# Fitting a minibinder to an exposed strand edge

The edge of a β-sheet poses an awkward chemical problem. Its backbone offers hydrogen bonds that water already satisfies, so a binder must replace that water with well-aligned partners while accommodating the oily and charged side chains nearby. The target here, an HRDC domain-containing protein from Chryseobacterium, presented such an edge beside a helix.

Target sequence: MMKIKVLQIRISERFQHPDECLVNDFLDRHEIIQMNAKLIEDETNYWSILIYYKNKSASTVPQKFFVASEKELSEDEKLIFSELRKWRMSKSKDLRLMPFMICHNTHLFSIAKYKPQTAEELLHIKGFNESKIKKYGLEIIEVLQNV

Starting 83-residue minibinder: GSRRERAVEAISNAFFRAISSSKAKYVEINITTPNSKNEKKKWRLISKKPKLSGSEKIRFHRALKRFLKTSKTVTINIRFKKA

In silico complex, binder last:
Amino acid sequence: MMKIKVLQIRISERFQHPDECLVNDFLDRHEIIQMNAKLIEDETNYWSILIYYKNKSASTVPQKFFVASEKELSEDEKLIFSELRKWRMSKSKDLRLMPFMICHNTHLFSIAKYKPQTAEELLHIKGFNESKIKKYGLEIIEVLQNV
Amino acid sequence: GSRRERAVEAISNAFFRAISSSKAKYVEINITTPNSKNEKKKWRLISKKPKLSGSEKIRFHRALKRFLKTSKTVTINIRFKKA
């Protein structure tokens, strides 16, 4: 059964990469029949993209943003990772959990490179679910804002 | 990089990814503008899968840049066809 989705790509240094990741993730998850794109020119230009699609089988796993190794990070991104790691250690002590029970290093690498601006954008990080976002999302964004 | 160039790259990356992952036999790309009551501007490319050639990508980029320079409203449509 054919379905319709509307997505956008904001044309700015801050939002373009996250928006592109979301669109690419959607394109990977679905069989695309047709796409219509219109450039909306306002103070922040963006593409409005209308996608006609069908669902793939349940065995198709959507791809999300993922960074496997610290080696993939720039110097500035490694500084962000270091601050996130300090936050995770502090949080683990407060909750009496092992650090990996908060989140894995690959989550922190991915966050450091992706640079989410809102807690909701953490949904684009592989391995980050709504439960982790609810528990830690605002704190993670605060760490990123203070780096 | 101009704002127009970034817009072309962004939508091109999305379209090229969709084409590369599609199992269709053909792809049709149209760039259109609404016209006043007298004329339509239209650009069209039909390509055989699995991906656009380098020259086809260049032709698309050039056409889109031209439309964005000369028109307030640009619509791009991509359709996947089996035959």

All structures and outcomes here were predicted by computer, and none was measured in an experiment.

In the starting model, the binder's third strand paired with the target's edge from Ile33 to Ala37, while its first helix lay across the neighbouring surface. Each variant was built on the baseline, meaning the best design so far, and compared with it.

## Ile11→Arg

With Ile11→Arg in the binder's first helix, predicted affinity fell. Isoleucine had nestled against the target's Ala37, Trp47 and Ile49. In a shifted pose, arginine instead met the target's Ile11 and Leu39, formed a salt bridge with Glu41 and made a backbone hydrogen bond with Trp47. The new charge pair apparently could not repay the disrupted hydrophobic fit, and the starting design remained the baseline.

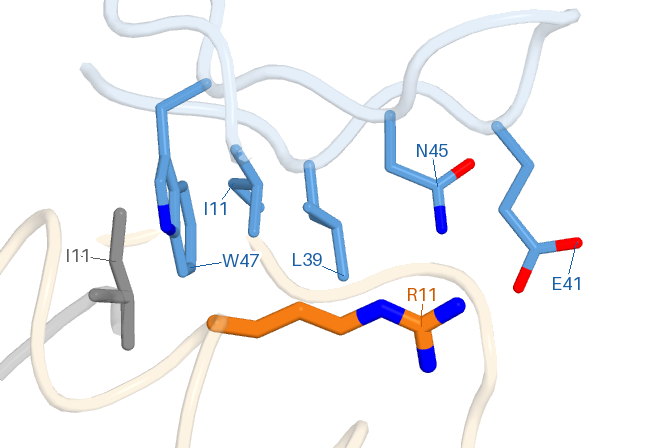
Ile11→Arg near target Leu39, Glu41 and Trp47, with the old binder overlaid on the new pose, the old side chain gray, the new one orange and target residues blue. Each close-up shows one of several predicted models, with close polar atoms joined by dashes; the text follows the consensus of the predictions, so the two can differ.

## Arg3→Glu

Arg3→Glu, near the start of the same helix, raised predicted affinity. Arginine had simply rested against target Asn45, whereas glutamate hydrogen-bonded to it. Binder Ala10 also gained contact with target Gln16, and binder Lys72 with target Glu41. A carboxylate is a good acceptor for an amide's hydrogens, which may explain the gain. Glu3 was carried forward.

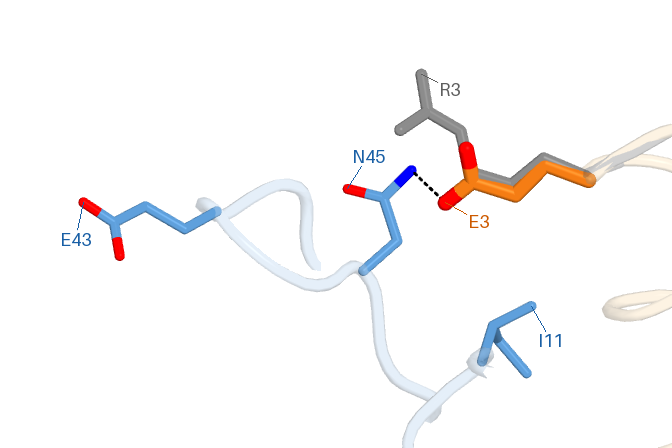
Arg3→Glu beside target Ile11, Glu43 and Asn45.

## Lys72→Val

The binder loop mutation Lys72→Val left predicted affinity about the same and was not kept. Both side chains leaned on target Glu41, suggesting that lysine's positive charge had contributed little there.

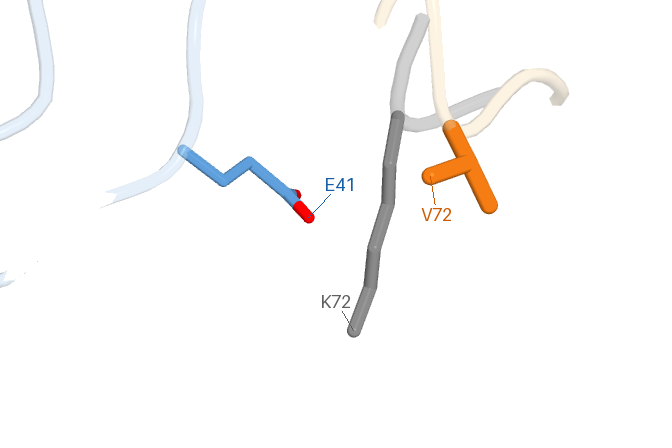
Lys72→Val next to target Glu41.

## Ala10→Ser

Ala10→Ser, in the first helix, came out level in the prediction. Serine preserved the contact with target Gln16 and added a hydrogen bond to target Trp47. Elsewhere, binder Thr73 and Val74 gained contacts, but binder Asn77 let go of target Asn36. These changes may have cancelled out, and alanine stayed.

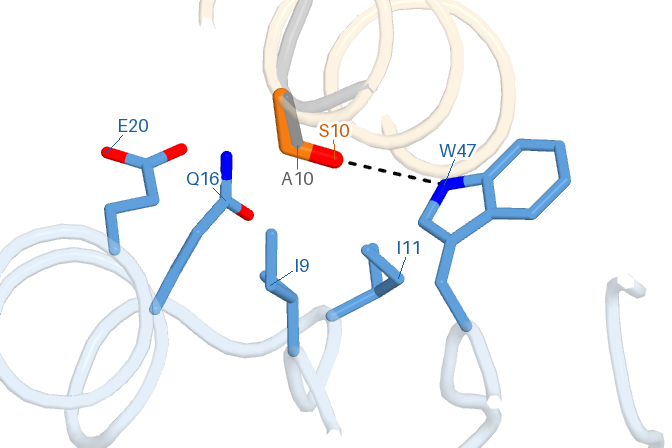
Ala10→Ser among target Gln16, Glu20 and Trp47, with the old binder overlaid on the new pose.

## Glu3→Ala, Ala7→Ile and Ala18→Phe

Combining Glu3→Ala, Ala7→Ile and Ala18→Phe in the first helix put the variant far behind in the prediction. In the baseline, Glu3 had bonded to target Asn45, Ala7 had fitted against target Ile11 and Trp47, and Ala18 against target Leu27. The variant could not be placed reliably on the target, so its contacts were unknown. Crowding by the larger side chains was plausible, but no single mutation could be blamed, and all were dropped.

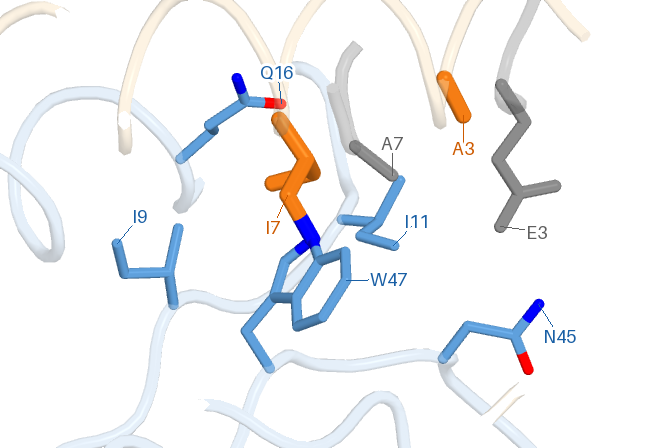
Ala7→Ile and Glu3→Ala with target Ile11, Asn45 and Trp47.

## Val74→Trp

Val74→Trp, in the third strand, underperformed in silico. Valine's backbone had hydrogen-bonded to that of target Leu39. Tryptophan lost this bond and lay against target Trp47, while binder Asn77 lost its bond to the backbone of target Met35. Accommodating the large ring probably disturbed the strand pairing, and valine was retained.

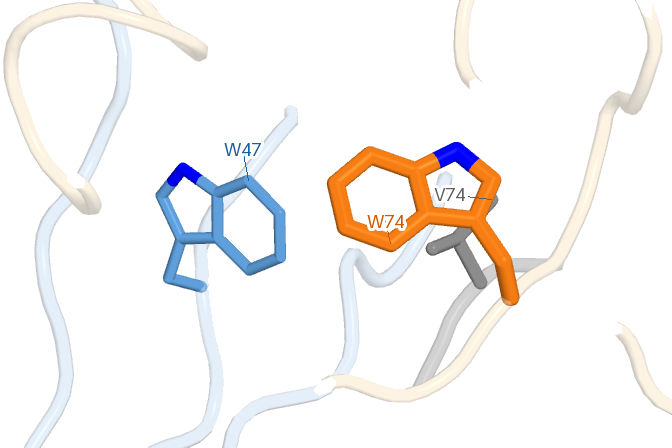
Val74→Trp beside target Trp47.

## Thr70→Ser

Predicted affinity held steady with Thr70→Ser in the second helix. Neither residue made lasting contact with the target, so removing a methyl group presumably mattered little, although binder Asn77 eased away from target Asn36. The baseline stood.

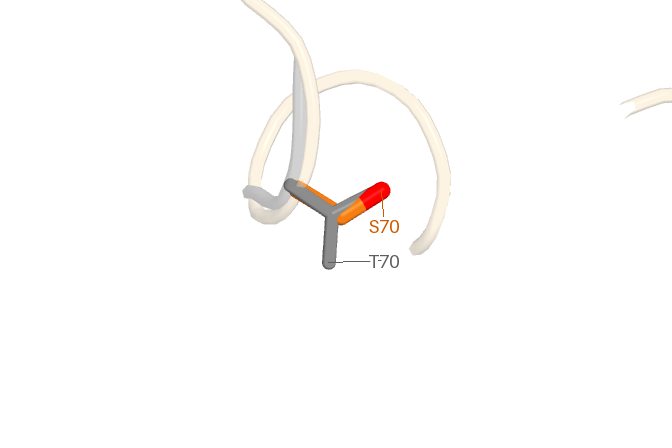
Thr70→Ser, with no target residue near enough to be drawn.

## Phe15→Val, Asn77→His and Ile78→Arg

Predicted affinity fell when Phe15→Val in the first helix joined Asn77→His and Ile78→Arg in the third strand. Valine still touched target Met35 but no longer reached Ala37. Histidine kept only the hydrogen bond to target Asn36, losing asparagine's other contacts along that strand. Arginine maintained the backbone pairing with target Met35 without isoleucine's packing against it.

Thinner hydrophobic cover around that methionine could have contributed, although the mutations were not tested separately. None was kept.

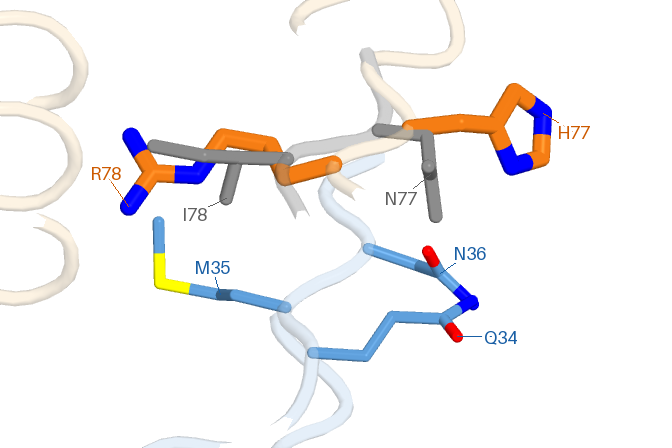
Asn77→His and Ile78→Arg opposite target Gln34, Met35 and Asn36.

## Phe15→Met, Arg17→Leu and Lys72→Arg

A variant carrying Phe15→Met and Arg17→Leu in the first helix, plus Lys72→Arg in the loop, roughly matched the baseline in silico. Methionine gave up phenylalanine's contacts with target Met35 and Ala37. Leucine stayed against target Asn24 but could not form the salt bridge to Asp28, while the new arginine made one with target Glu41. That gain may have offset the losses, or these contacts may each have counted for little. The baseline was unchanged.

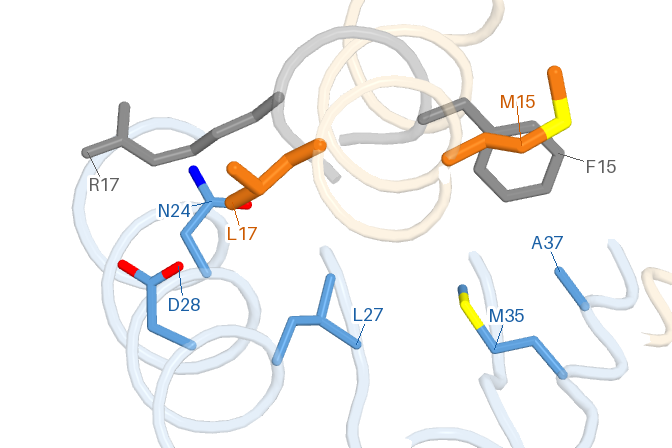
Arg17→Leu and Phe15→Met near target Asn24, Asp28, Met35 and Ala37.

## Ile11→Leu

Ile11→Leu, in the binder's first helix, came out behind in the prediction. Leucine still met target Ala37 and Trp47 but missed Ile49, and binder Val74 lost its backbone bond to target Leu39. The two side chains have the same size and differ in where they branch, so this hydrophobic patch seemed sensitive to shape. Isoleucine stayed.

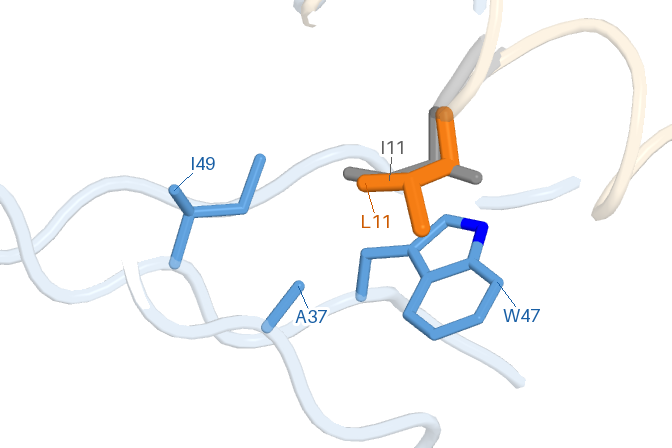
Ile11→Leu with target Ala37, Trp47 and Ile49.

## Arg79→Gln

Arg79→Gln, in the third strand, made no appreciable difference to predicted affinity. Glutamine remained against target Gln34 without arginine's hydrogen bond to it. Polar side chains can often bond to water just as well, which may be why the loss was tolerated. The mutation was not adopted.

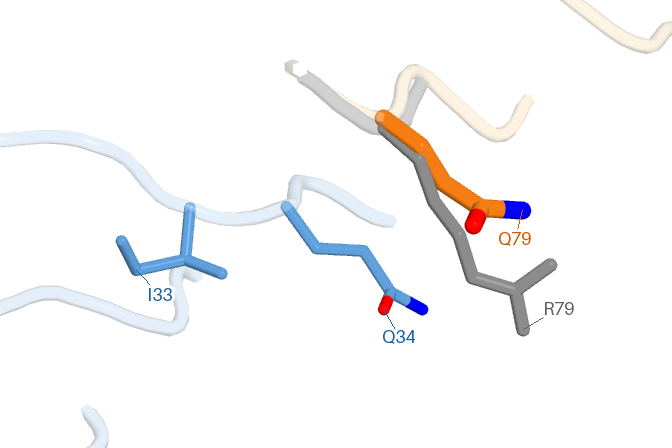
Arg79→Gln across from target Ile33 and Gln34.

## Phe80→Val

Further along that strand, Phe80→Val lowered predicted affinity. The backbone bond to target Ile33 survived, but valine fell short of target Ile32, which the ring had covered. Binder Ile78 and Asn77 also lost contacts with target Met35. This end of the strand appeared to need a longer hydrophobic side chain, and the baseline kept phenylalanine.

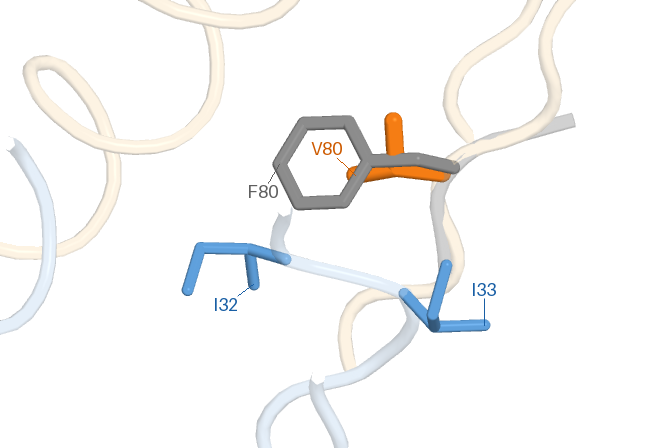
Phe80→Val beside target Ile32 and Ile33.

## Ala7→Arg

The first-helix mutation Ala7→Arg underperformed in silico and was discarded. Like alanine, arginine touched target Ile11 and made a backbone hydrogen bond with target Trp47. It added contact with target Leu39 and a salt bridge to Glu41, but no longer sat snugly against the tryptophan. A small residue's close fit was perhaps worth more than a charge pair that required a flexible side chain to hold still.

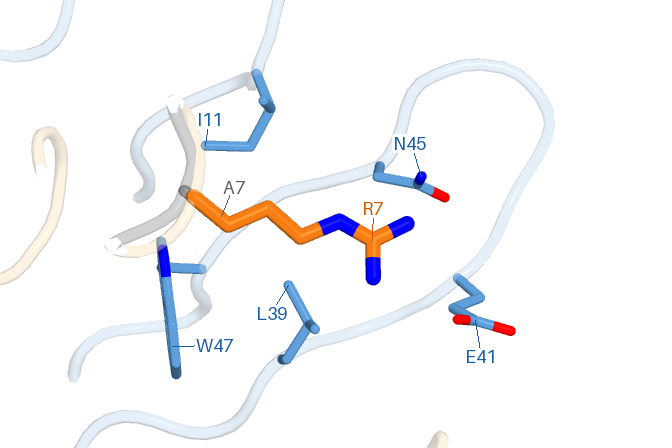
Ala7→Arg among target Ile11, Leu39, Glu41 and Trp47, with the old binder overlaid on the new pose.

## Ile11→Thr, Leu68→Ala and Lys82→Glu

Predicted affinity fell sharply with Ile11→Thr in the first helix, Leu68→Ala in the second and Lys82→Glu near the binder's end. Threonine touched and hydrogen-bonded to target Trp47 but reached neither Ala37 nor Ile49. Binder Leu68 and Lys82 had only grazed target Leu39 and Glu31, respectively, and their replacements made no persistent contact.

A small polar residue on the hydrophobic patch was a reasonable suspect, though the other mutations may have shared the cost. The baseline held.

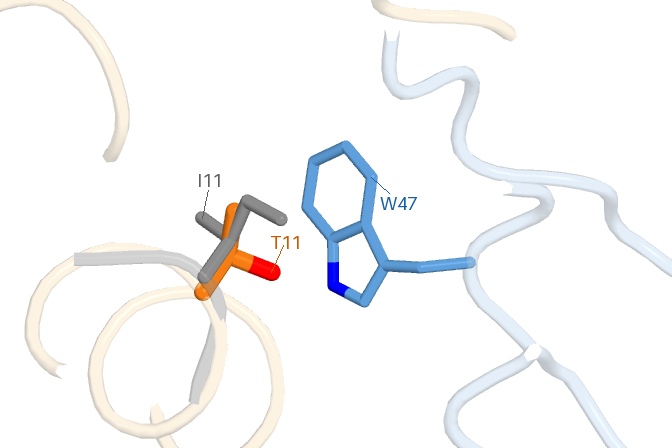
Ile11→Thr beside target Trp47, with the old binder overlaid on the new pose.

## Ile76→Val

Ile76→Val, in the third strand, came out ahead in the prediction. Valine kept both the backbone pairing with target Ala37 and the contact with target Trp47. Some contacts elsewhere disappeared, including that of binder Phe15 with target Ala37, so the contacts did not explain the improvement. Val76 joined Glu3 in the baseline.

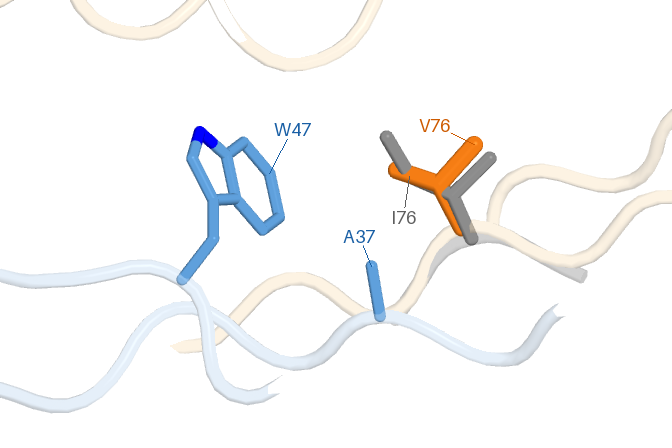
Ile76→Val near target Ala37 and Trp47, with the old binder overlaid on the new pose.

## Glu3→Tyr, Ala10→His and Ile11→Tyr

Together, Glu3→Tyr, Ala10→His and Ile11→Tyr in the first helix underperformed by a wide margin in silico. Tyr3 traded the hydrogen bond with target Asn45 for one with Glu41. His10 pressed against target Gln16 and bonded to Glu20, both of which alanine had only brushed. Tyr11 contacted target Ala37 and Trp47 but not Ile49.

The added bulk may have kept the helix from seating well, despite its new polar contacts. The individual effects could not be separated, and the variant was set aside.

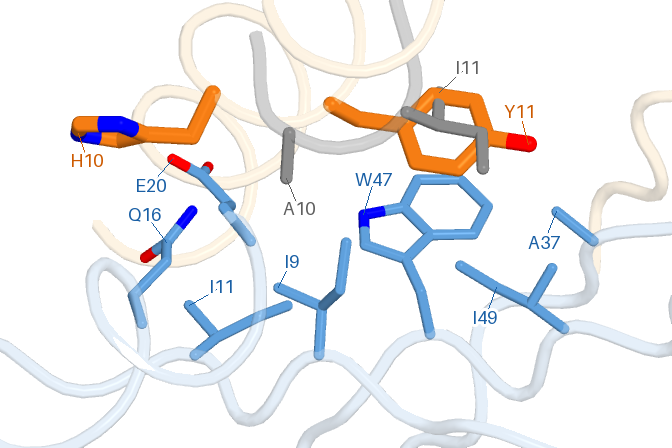
Ala10→His and Ile11→Tyr with target Gln16, Glu20, Ala37, Trp47 and Ile49.

## Ser21→Lys, Ile78→Leu and Phe80→Leu

Together, Ser21→Lys in the first helix and Ile78→Leu and Phe80→Leu in the third strand outperformed the baseline in silico. Serine had merely skimmed target Leu27, whereas lysine formed a salt bridge with target Asp28. Leu78 preserved both packing and backbone pairing with target Met35. Leu80 lost the ring's packing against target Ile33 but kept the backbone bond and, unlike valine earlier, still reached target Ile32.

Adding a charge pair while largely preserving the hydrophobic fit could account for the gain, though no mutation could be credited alone. All three were carried forward.

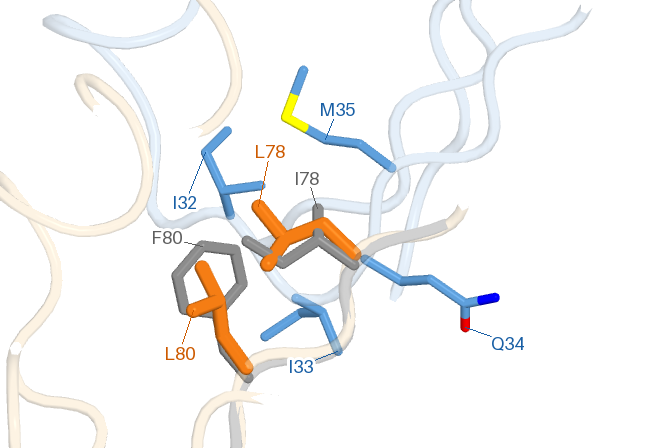
Ile78→Leu and Phe80→Leu along target Ile32, Ile33, Gln34 and Met35.

## Phe15→Met

On its own, Phe15→Met in the first helix left predicted affinity essentially unchanged. Methionine lay against target Met35 just as phenylalanine had, suggesting that this contact did not require an aromatic ring. Phenylalanine was retained.

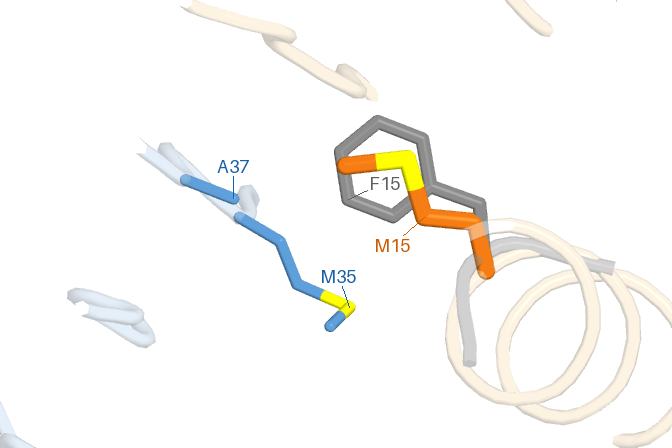
Phe15→Met near target Met35 and Ala37.

## The resulting design

The best design carried Arg3→Glu, Ser21→Lys, Ile76→Val, Ile78→Leu and Phe80→Leu. It came out far ahead of the starting design in the prediction, with a confidently modelled interface.

Final sequence: GSERERAVEAISNAFFRAISKSKAKYVEINITTPNSKNEKKKWRLISKKPKLSGSEKIRFHRALKRFLKTSKTVTVNLRLKKA

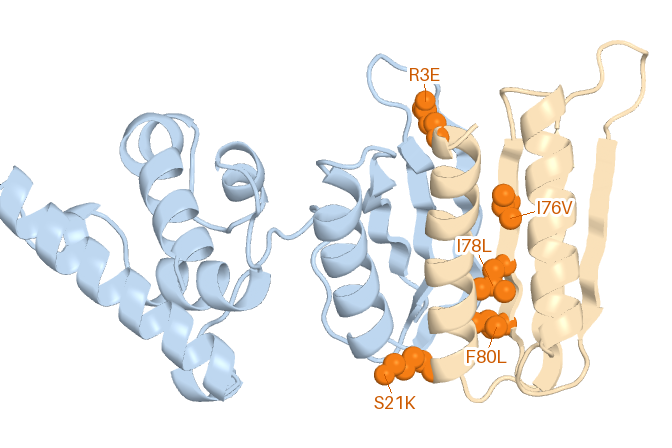
The whole final complex, with the target pale blue, the binder pale orange and side chains that differ from the start as orange spheres.

## What this target wants from a binder

The predictions favored a binder strand whose positions 74, 76, 78 and 80 paired with the backbones of target Leu39, Ala37, Met35 and Ile33. Valine suited 74 and 76, isoleucine or leucine served at 78, and 80 did best with a hydrophobic side chain long enough to reach target Ile32.

On the binder's first helix, they favored a small alanine at 7 and isoleucine at 11, set against target Ala37, Trp47 and Ile49. Every replacement at 11 missed Ile49, and every variant carrying one fell behind. Position 15 accepted phenylalanine or methionine. Around this core, the preferred design used glutamate at 3 to hydrogen-bond with target Asn45, and positive side chains at 17 and 21 to pair with target Asp28, although neither salt bridge was tested alone.

The changes to avoid, according to the predictions, were arginine at binder positions 7 or 11, a bulky ring at 74, a short side chain at 80, and several large residues added to the helix face at once. New salt bridges and hydrogen bonds did not rescue variants that gave up the close hydrophobic fit around target Trp47 and Ile49.